User: A tryptophan sits in a loop at the binding site of this target, the ubiquinone-binding protein from Telmatospirillum, near a helix with hydrophobic and arginine side chains. The starting design is a 94-residue minibinder.

Target: MDHKVSAGTSVVGGWELAFPRYTPAQLFALASDIESYPFFVPGCVAARIIERRDNLWRVDNVFAFGPVRHRFISHAELNPPDGLEITSTDGPWKSFRLSWQFAPLEEGCQLGCRFAAEFRSGVVATIASLGQHGAERRIMGAFERRAKALYG

Starting binder: MKEKEKKRKKKLKKLLFEILDEIAEKEEEVIKEVTSDKEIPEDEYEYLIDTFFFALGMIDFIIDILYDDEEIDEEEYEEYKDKLEQLLESLKNR

This is the structural model for those sequences.
């Protein structure tokens, strides 16, 4: 028996990028500027904050993967300038969590991103894991370019 | 390490074909169940169809990444896109 889908239903990943010229506050501002994501985040068609309560935002998202669009609600919990956490349970996943962390360095800041997605199907999880590294590289590059565009 | 990347590339291509074949088999199975006298609840059918659309969308995204990264050539790219389009068309007609 040849099992075409071998991994579980989870995809976990992350990346880190050092910015020697930017502060945690600057990177927090970049990452929390969610309504600008359609301008630079790959696949993001729309992102709109539809409710703000203190440090908790409710966000309406549209992401495109080729000819297919997915609309979902996410919640962003902000901890400025140290980080923010984004969660969702009504997208193409059973659950999704993404954590941004901004750690001061002797010069600048280290931006960390960690995510975990639980899917309803092992086939979907396998497909997502196939593109994981490519997607991570594209997102990381997009944030690096955006930081340069905003802060020099 | 070119050797490590070449090994990874080969694994990705093989898995992609296996997944496309699996999706085609599952789509055919679902269509057969729907067109026969069925026992499938409407909400379960909708989940199956949505899952197929999501999987095909992700594959489309992956094919673009592989092509942009020069992991597949233009002939391979067109072959994958043609297969993907056939699957999407089949799913839309149901």
């Amino acid at each position: 028996m040849d099992h075409k889908v071998s991994a579980g239903t989870s995809v976990v990943g992350g990346w880190e990028l050092a910015f020697p010229r930017y502060t945690p506050a600057q990177l927090f501002a970049l990452a929390s500027d969610i309504e600008s994501y359609p301008f630079f985040v790959p696949g993001c068609v729309a992102a709109r904050i539809i409710e703000r309560r203190d440090n908790l935002w409710r966000v309406d998202n549209v992401f495109a993967f080729g000819p297919v669009r997915h609309r979902f609600i996410s919640h962003a919990e902000l901890n400025p300038p140290d980080g923010l956490e984004i969660t969702s349970t009504d997208g193409p996943w059973k659950s999704f969590r993404l954590s941004w962390q901004f750690a001061p360095l002797e010069e600048g800041c280290q931006l960390g991103c960690r995510f975990a997605a639980e899917f309803r199907s092992g086939v979907v999880a396998t497909i997502a894991s196939l593109g994981q590294h490519g997607a991570e590289r594209r997102i990381m590059g997009a944030f690096e370019r955006r930081a340069k565009a905003l802060y020099g | 390490m070119k050797e490590k990347e070449k090994k990874r590339k080969k694994k990705l291509k093989k898995l992609l074909f296996e997944i496309l074949d699996e999706i085609a088999e599952k789509e055919e199975e679902v269509i057969k169940e729907v067109t026969s006298d069925k026992e499938i609840p409407e909400d379960e059918y909708e989940y199956l169809i949505d899952t197929f659309f999501f999987a095909l969308g992700m594959i489309d995204f992956i094919i673009d990444i592989l092509y942009d990264d020069e992991e597949i050539d233009e002939e391979e790219y067109e072959e994958y896109k043609d297969k993907l389009e056939q699957l999407l068309e089949s799913l839309k007609n149901r």

How do they meet?

Expert: The binder's first helix lies against target Thr126, Ile127 and Leu130. Its second runs from target His70 and Phe119 past Phe65 to Arg137 and Arg138. These structures and all the outcomes are computed, with each verdict resting on a predicted interface's score and none on an experiment.

User: The first binder mutant is E18A/E22D/D69G. Glu18 sits near the like-charged target Asp2, Glu22 has no steady contact, and Asp69 forms a salt bridge with target Arg137. What happens?

Expert: It is predicted to bind worse, so the start remains the running best. The model cannot place this mutant confidently. Losing the salt bridge and putting flexible glycine in a helix may outweigh any relief of repulsion, but the swaps are not separated.

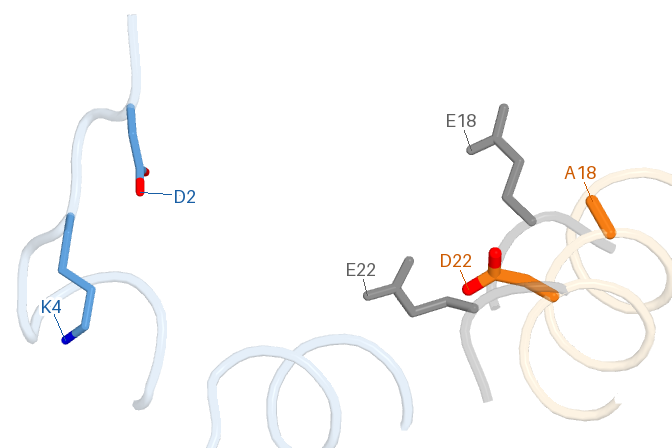
E18A and E22D near target Asp2 and Lys4, with old side chains gray, new ones orange and target residues blue. The close-ups each come from a single predicted structure, whose polar contacts are dashed; the discussion ignores those that don't recur across predictions.

User: What about I59L/D68E? In the second helix, Ile59 packs against target Ile127 and Asp68 pairs with target Arg138.

Expert: The modelled interface improves greatly, making this the running best. Both contacts persist, while binder Glu22 gains target Val123 and binder Ile65 gains target Ala135. Leucine and glutamate both favor helices more than the residues they replace, which may help seat this one, though neither can be credited alone.

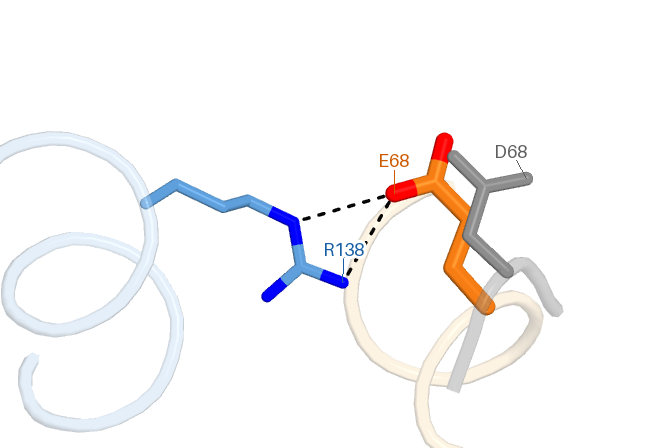
D68E beside target Arg138.

User: Next is L15V/F61T. Leu15 rests on target Thr126 and Leu130, and Phe61 on target Phe65.

Expert: This mutant is superior by the score and becomes the running best. Val15 keeps Leu130, and Thr61 hydrogen-bonds to the backbone of target Gly66. A small polar group may suit that loop's exposed backbone, although the valine could also contribute.

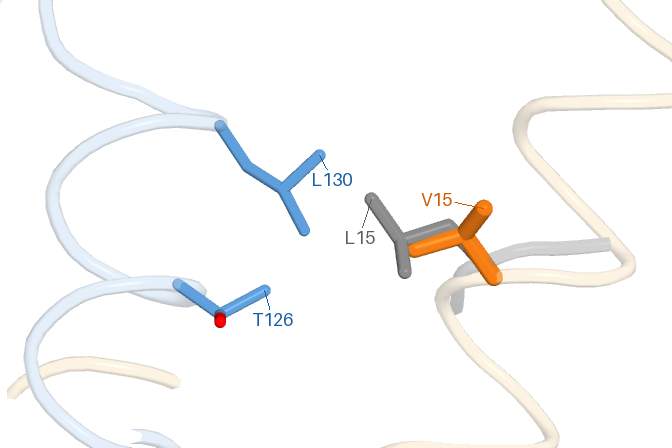
L15V with target Thr126 and Leu130.

User: And I19M, where the first helix's Ile19 lies on target Thr126 and Ile127?

Expert: Predicted binding is far worse, and the swap is dropped. Met19 touches the same residues and binder Met58 picks up Ile127, but binder Ile62 loses target Leu130. The longer side chain may disturb how the two helices share this patch.

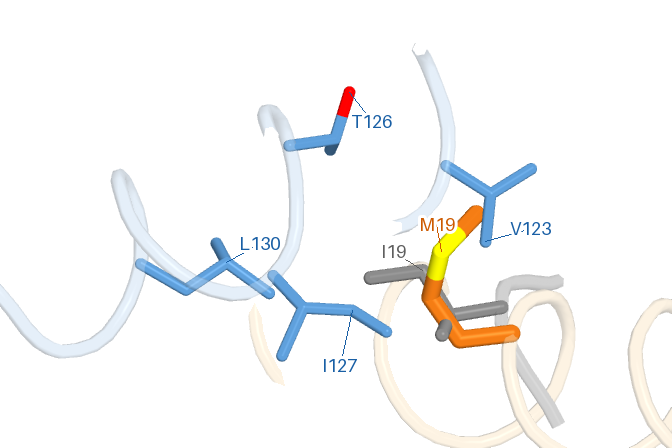
I19M among target Val123, Thr126, Ile127 and Leu130.

User: Ile62 contacts target Ile127, Leu130 and Gly131. What does I62V do?

Expert: It is predicted to bind better and is carried forward. Val62 keeps those partners, and binder Thr51 now packs against and hydrogen-bonds to target Arg120. Glycine offers no side chain, so a shorter residue opposite Gly131 plausibly lets the helices settle together.

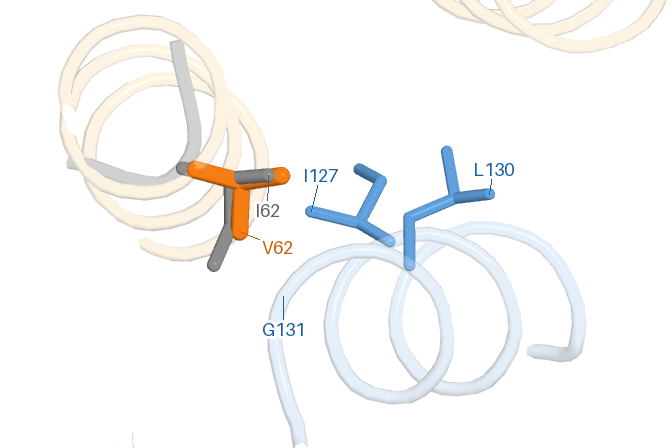
I62V facing target Ile127, Leu130 and Gly131.

User: How does T61W/D69Q fare? Thr61 bonds to the target's Gly66 backbone, and Asp69 now pairs with both target Arg137 and Arg138.

Expert: The modelled interface deteriorates, so the running best stands. Trp61 lies on target Phe65, Gln69 only grazes His133, Gly134 and Arg137, and binder Thr51 loses Arg120. Aromatic packing apparently fails to repay the lost hydrogen bond and salt bridges, though each swap's share is unknown.

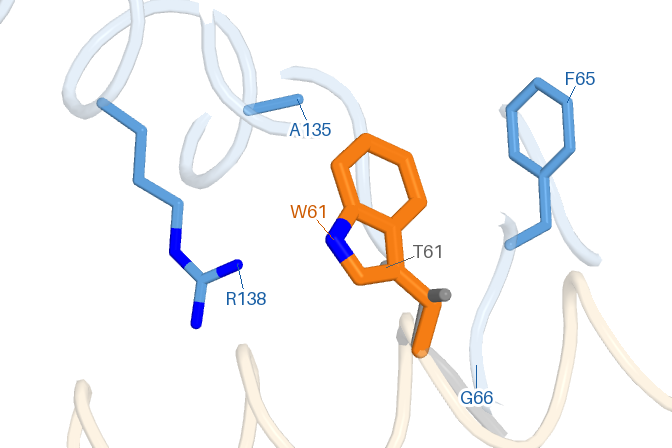
T61W with target Phe65, Gly66, Ala135 and Arg138.

User: Lys26, in the first helix, has no steady target contact. What comes of K26R?

Expert: The score is essentially unchanged, and lysine stays. Arg26 finds no lasting partner either. Binder Thr51 loses target Arg120 without evident cost, suggesting that this contact matters little.

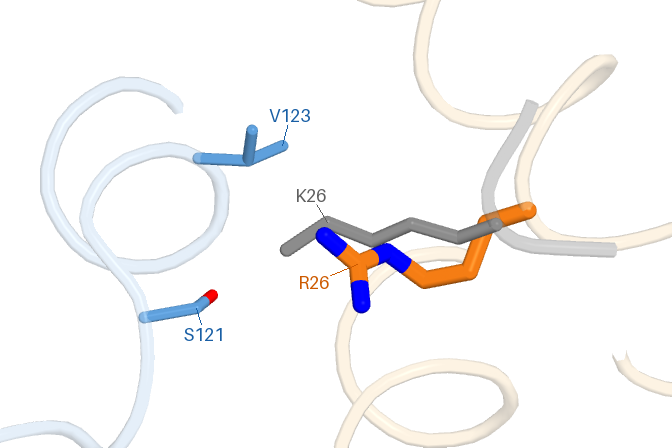
K26R near target Ser121 and Val123.

User: Consider K4Q/K11R/D50G. Neither lysine holds onto the target, and Asp50 just brushes target His70 and Arg120.

Expert: Predicted binding stays about level, and none is kept. Gln4 and Arg11 remain unengaged, Gly50 grazes His70, and binder Thr51 again leaves Arg120. These positions seem too peripheral to matter much.

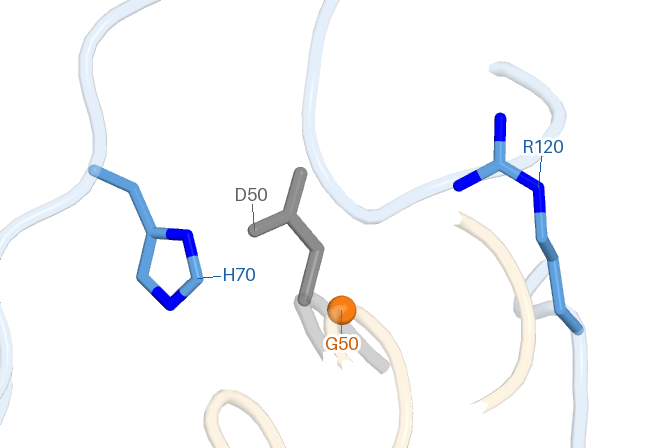
D50G near target His70 and Arg120.

User: What about K26T, shortening that unengaged lysine and removing its charge?

Expert: It makes no real difference to the score, so the running best holds. Thr26 has no steady contact, and binder Thr51 loses its hydrogen bond to target Arg120. Positive charge appears unnecessary at position 26.

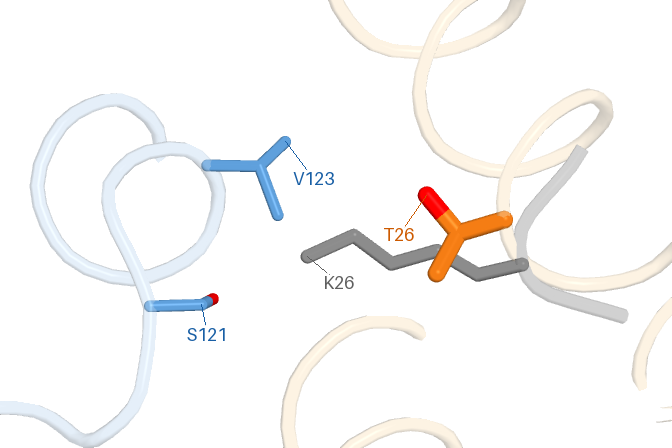
K26T near target Ser121 and Val123.

User: Now I19V/L88M. Ile19 sits on target Thr126 and Ile127, while Leu88, in the third helix, scarcely reaches target Pro67.

Expert: The modelled interface improves, and both swaps enter the running best. Val19 keeps its partners and Met88 packs against Pro67, although binder Thr51 loses Arg120. Given the I19M result, position 19 may prefer a compact branched residue, but methionine's reach at 88 could equally explain the gain.

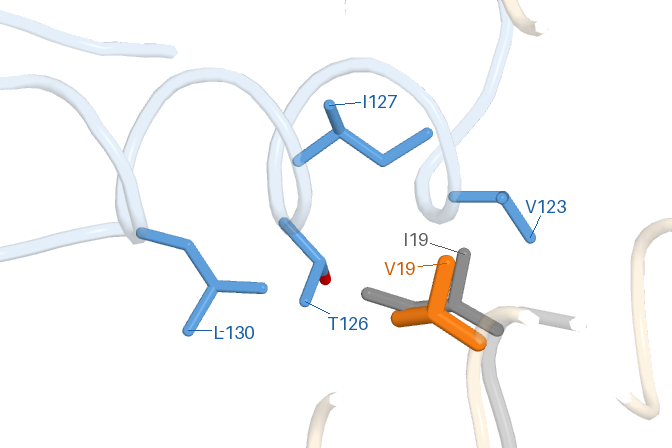
I19V among target Val123, Thr126, Ile127 and Leu130.

User: Phe54 nestles among target Phe65, His70, Pro92, Phe119 and Val124. What happens with F54I?

Expert: It is predicted to bind about as well, and is not adopted. Ile54 retains only His70 and Pro92, while binder Met58 takes up Val124. That compensation may be why the aromatic ring is dispensable despite its broad contacts.

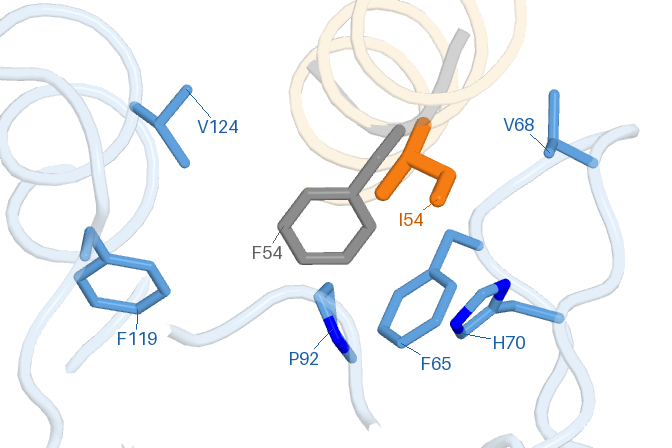
F54I with target Phe65, Val68, His70, Pro92, Phe119 and Val124.

User: And V19D/D69P? Val19 covers target Thr126 and Ile127, and Asp69 bridges to target Arg137 and Arg138.

Expert: This one is far inferior by the score and is discarded. No reliable bound arrangement emerges. Aspartate would put charge against a hydrophobic patch, while proline removes the salt bridges and cannot donate a helical backbone hydrogen bond. Either could be responsible.

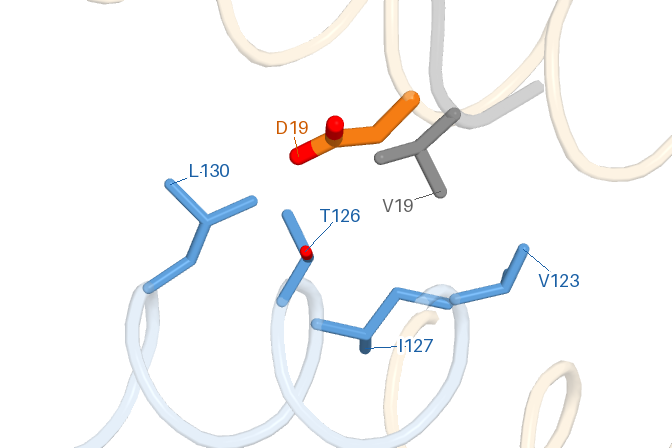
V19D among target Val123, Thr126, Ile127 and Leu130.

User: Next comes E22P/L59V. Glu22 leans on target Val123, and Leu59 on target Ile127.

Expert: The modelled interface deteriorates sharply, leaving the running best in place. Val59 still meets Ile127, but Pro22 has no steady contact. Binder Val19 loses Thr126 and Ile127, Val15 moves from Leu130 to Ile127, and Lys11 lands on Thr126 and Leu130. This suggests that proline displaces the first helix, though the smaller Val59 may contribute.

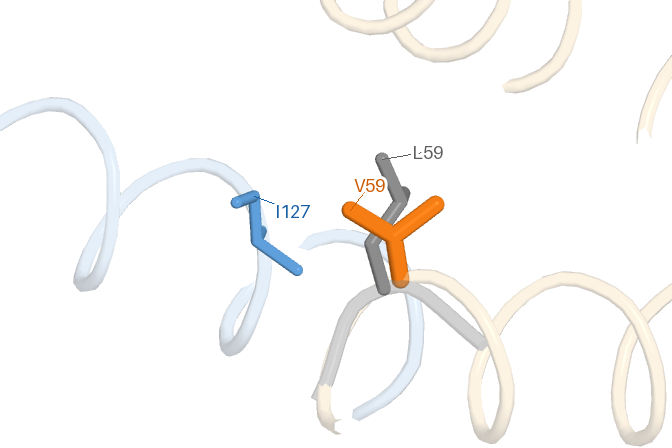
L59V against target Ile127.

User: What of K11M/L12W? Lys11 has no steady partner, and Leu12 now only skims target Leu130.

Expert: It is predicted to bind much worse and is set aside. Met11 stays unengaged, while Trp12 packs on Leu130. The contacts do not explain the drop, though the bulky ring might disturb the binder's own packing.

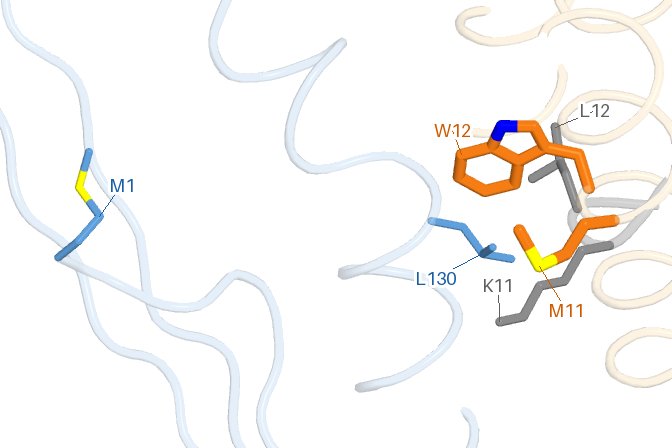
K11M and L12W near target Met1 and Leu130.

User: Then I23L/Y47F/F53L. Ile23 grazes target Val123 and Ile127, Tyr47 packs against and hydrogen-bonds to target Arg120, and Phe53 rests on target Val68.

Expert: The mutant is superior by the score and takes over as the running best. Leu23 packs on Val123, as do binder Val19, which leaves Thr126, and Lys26. Phe47 keeps Arg120 without the hydrogen bond, and Leu53 only brushes Val68. Fuller coverage of hydrophobic Val123 is a plausible reason, but no swap is isolated.

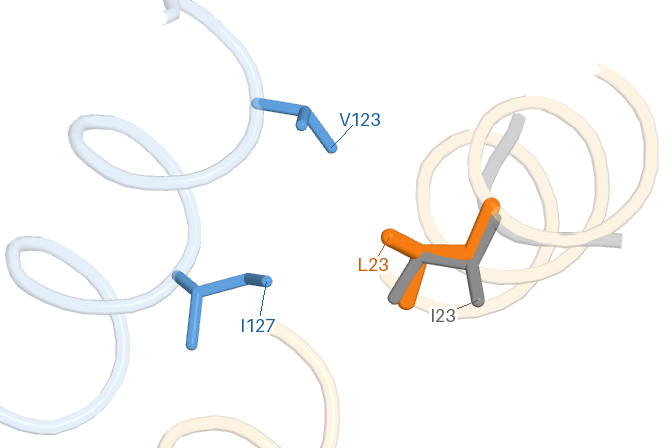
I23L beside target Val123 and Ile127.

User: How about P41S/M58L? Pro41 lies in a loop without steady target contact, and Met58 touches target Phe65 and Ala128.

Expert: The score barely moves, so neither is retained. Ser41 stays unengaged, and Leu58 keeps both partners and adds Ile127. Either hydrophobic side chain seems to fill this space adequately.

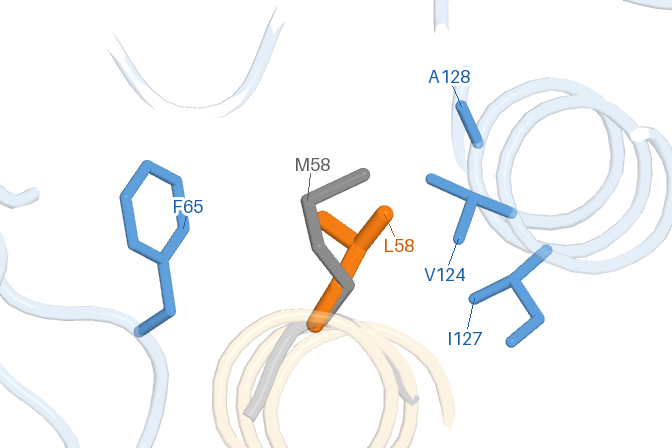
M58L with target Phe65, Val124, Ile127 and Ala128.

User: Gly57, in the second helix, lightly touches target Phe65, Gly66 and Val68. What does G57L do?

Expert: Predicted binding is worse, so glycine stays. Leu57 packs on Pro67 and Val68, and binder Val19 and Met58 gain Thr126 and Ile127 respectively. However, binder Phe54 loses Phe119, Met58 loses Phe65, and Asp60 loses Gly66. The added bulk probably wedges the helix away from the target loop.

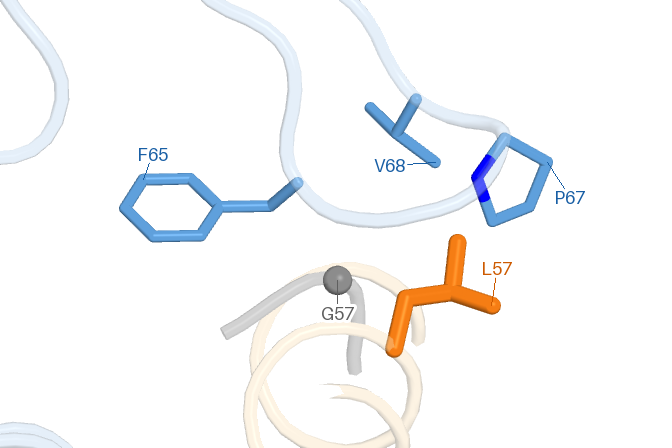
G57L against target Phe65, Pro67 and Val68.

User: And E22D alone, with Glu22 resting on target Val123?

Expert: The modelled interface is about as good, and glutamate is kept. Asp22 still reaches Val123. This tolerance hints that the first mutant suffered from its other swaps, although the surrounding sequence has changed since.

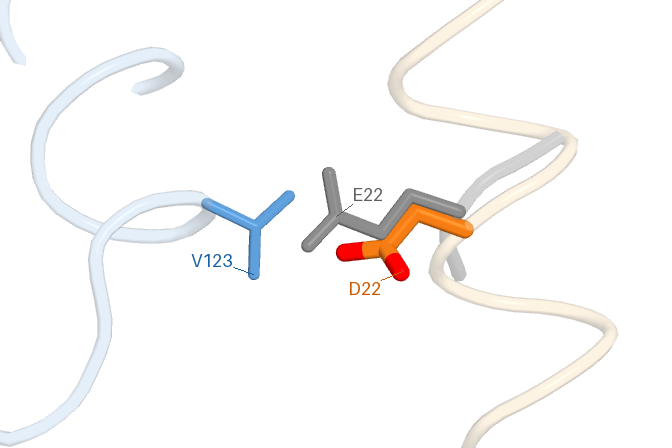
E22D beside target Val123.

User: Which design is best overall?

Expert: It is the one carrying L15V/I19V/I23L/Y47F/F53L/I59L/F61T/I62V/D68E/L88M. It is predicted to bind far better than the start, and its modelled interface is confident.

Final binder: MKEKEKKRKKKLKKVLFEVLDELAEKEEEVIKEVTSDKEIPEDEYEFLIDTFLFALGMLDTVIDILYEDEEIDEEEYEEYKDKLEQLMESLKNR

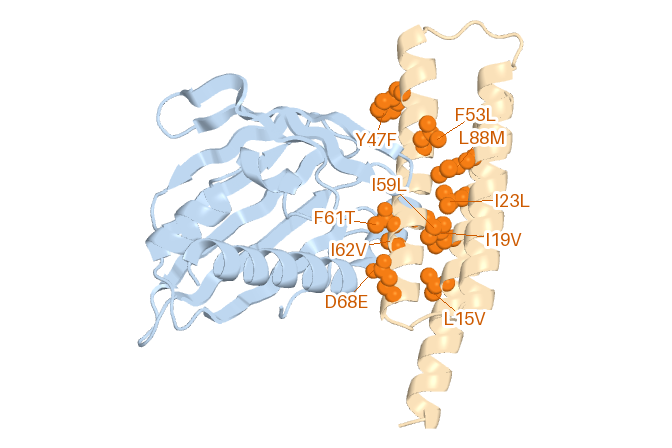
The final complex, with the target pale blue, the binder pale orange and side chains that differ from the start as orange spheres.

User: What does this target want from a binder?

Expert: The predictions favor modest hydrophobic side chains along the target helix bearing Val123, Ile127, Leu130 and Gly131. The binder supplies valines at 15, 19 and 62 and leucines at 23 and 59, with only Val62's benefit shown in isolation. Around target Phe65, binder position 54 accepts phenylalanine or isoleucine, and 58 methionine or leucine.

At the target's Gly66 and Pro67 loop, they favor glycine at binder position 57, a small hydrogen-bonding residue at 61, and possibly methionine at 88, with Asp60 also lying against the loop. Acidic residues at binder 68 and 69 complement target Arg137 and Arg138. Every mutant replacing Asp69 scores lower, although each carries other swaps too. Hydrogen bonds to target Arg120 appear optional.

The predictions argue against methionine at binder 19 and leucine at 57. On evidence from combined swaps, they also disfavor charge at 19, tryptophan at 12 or 61, and proline in the contacting helices.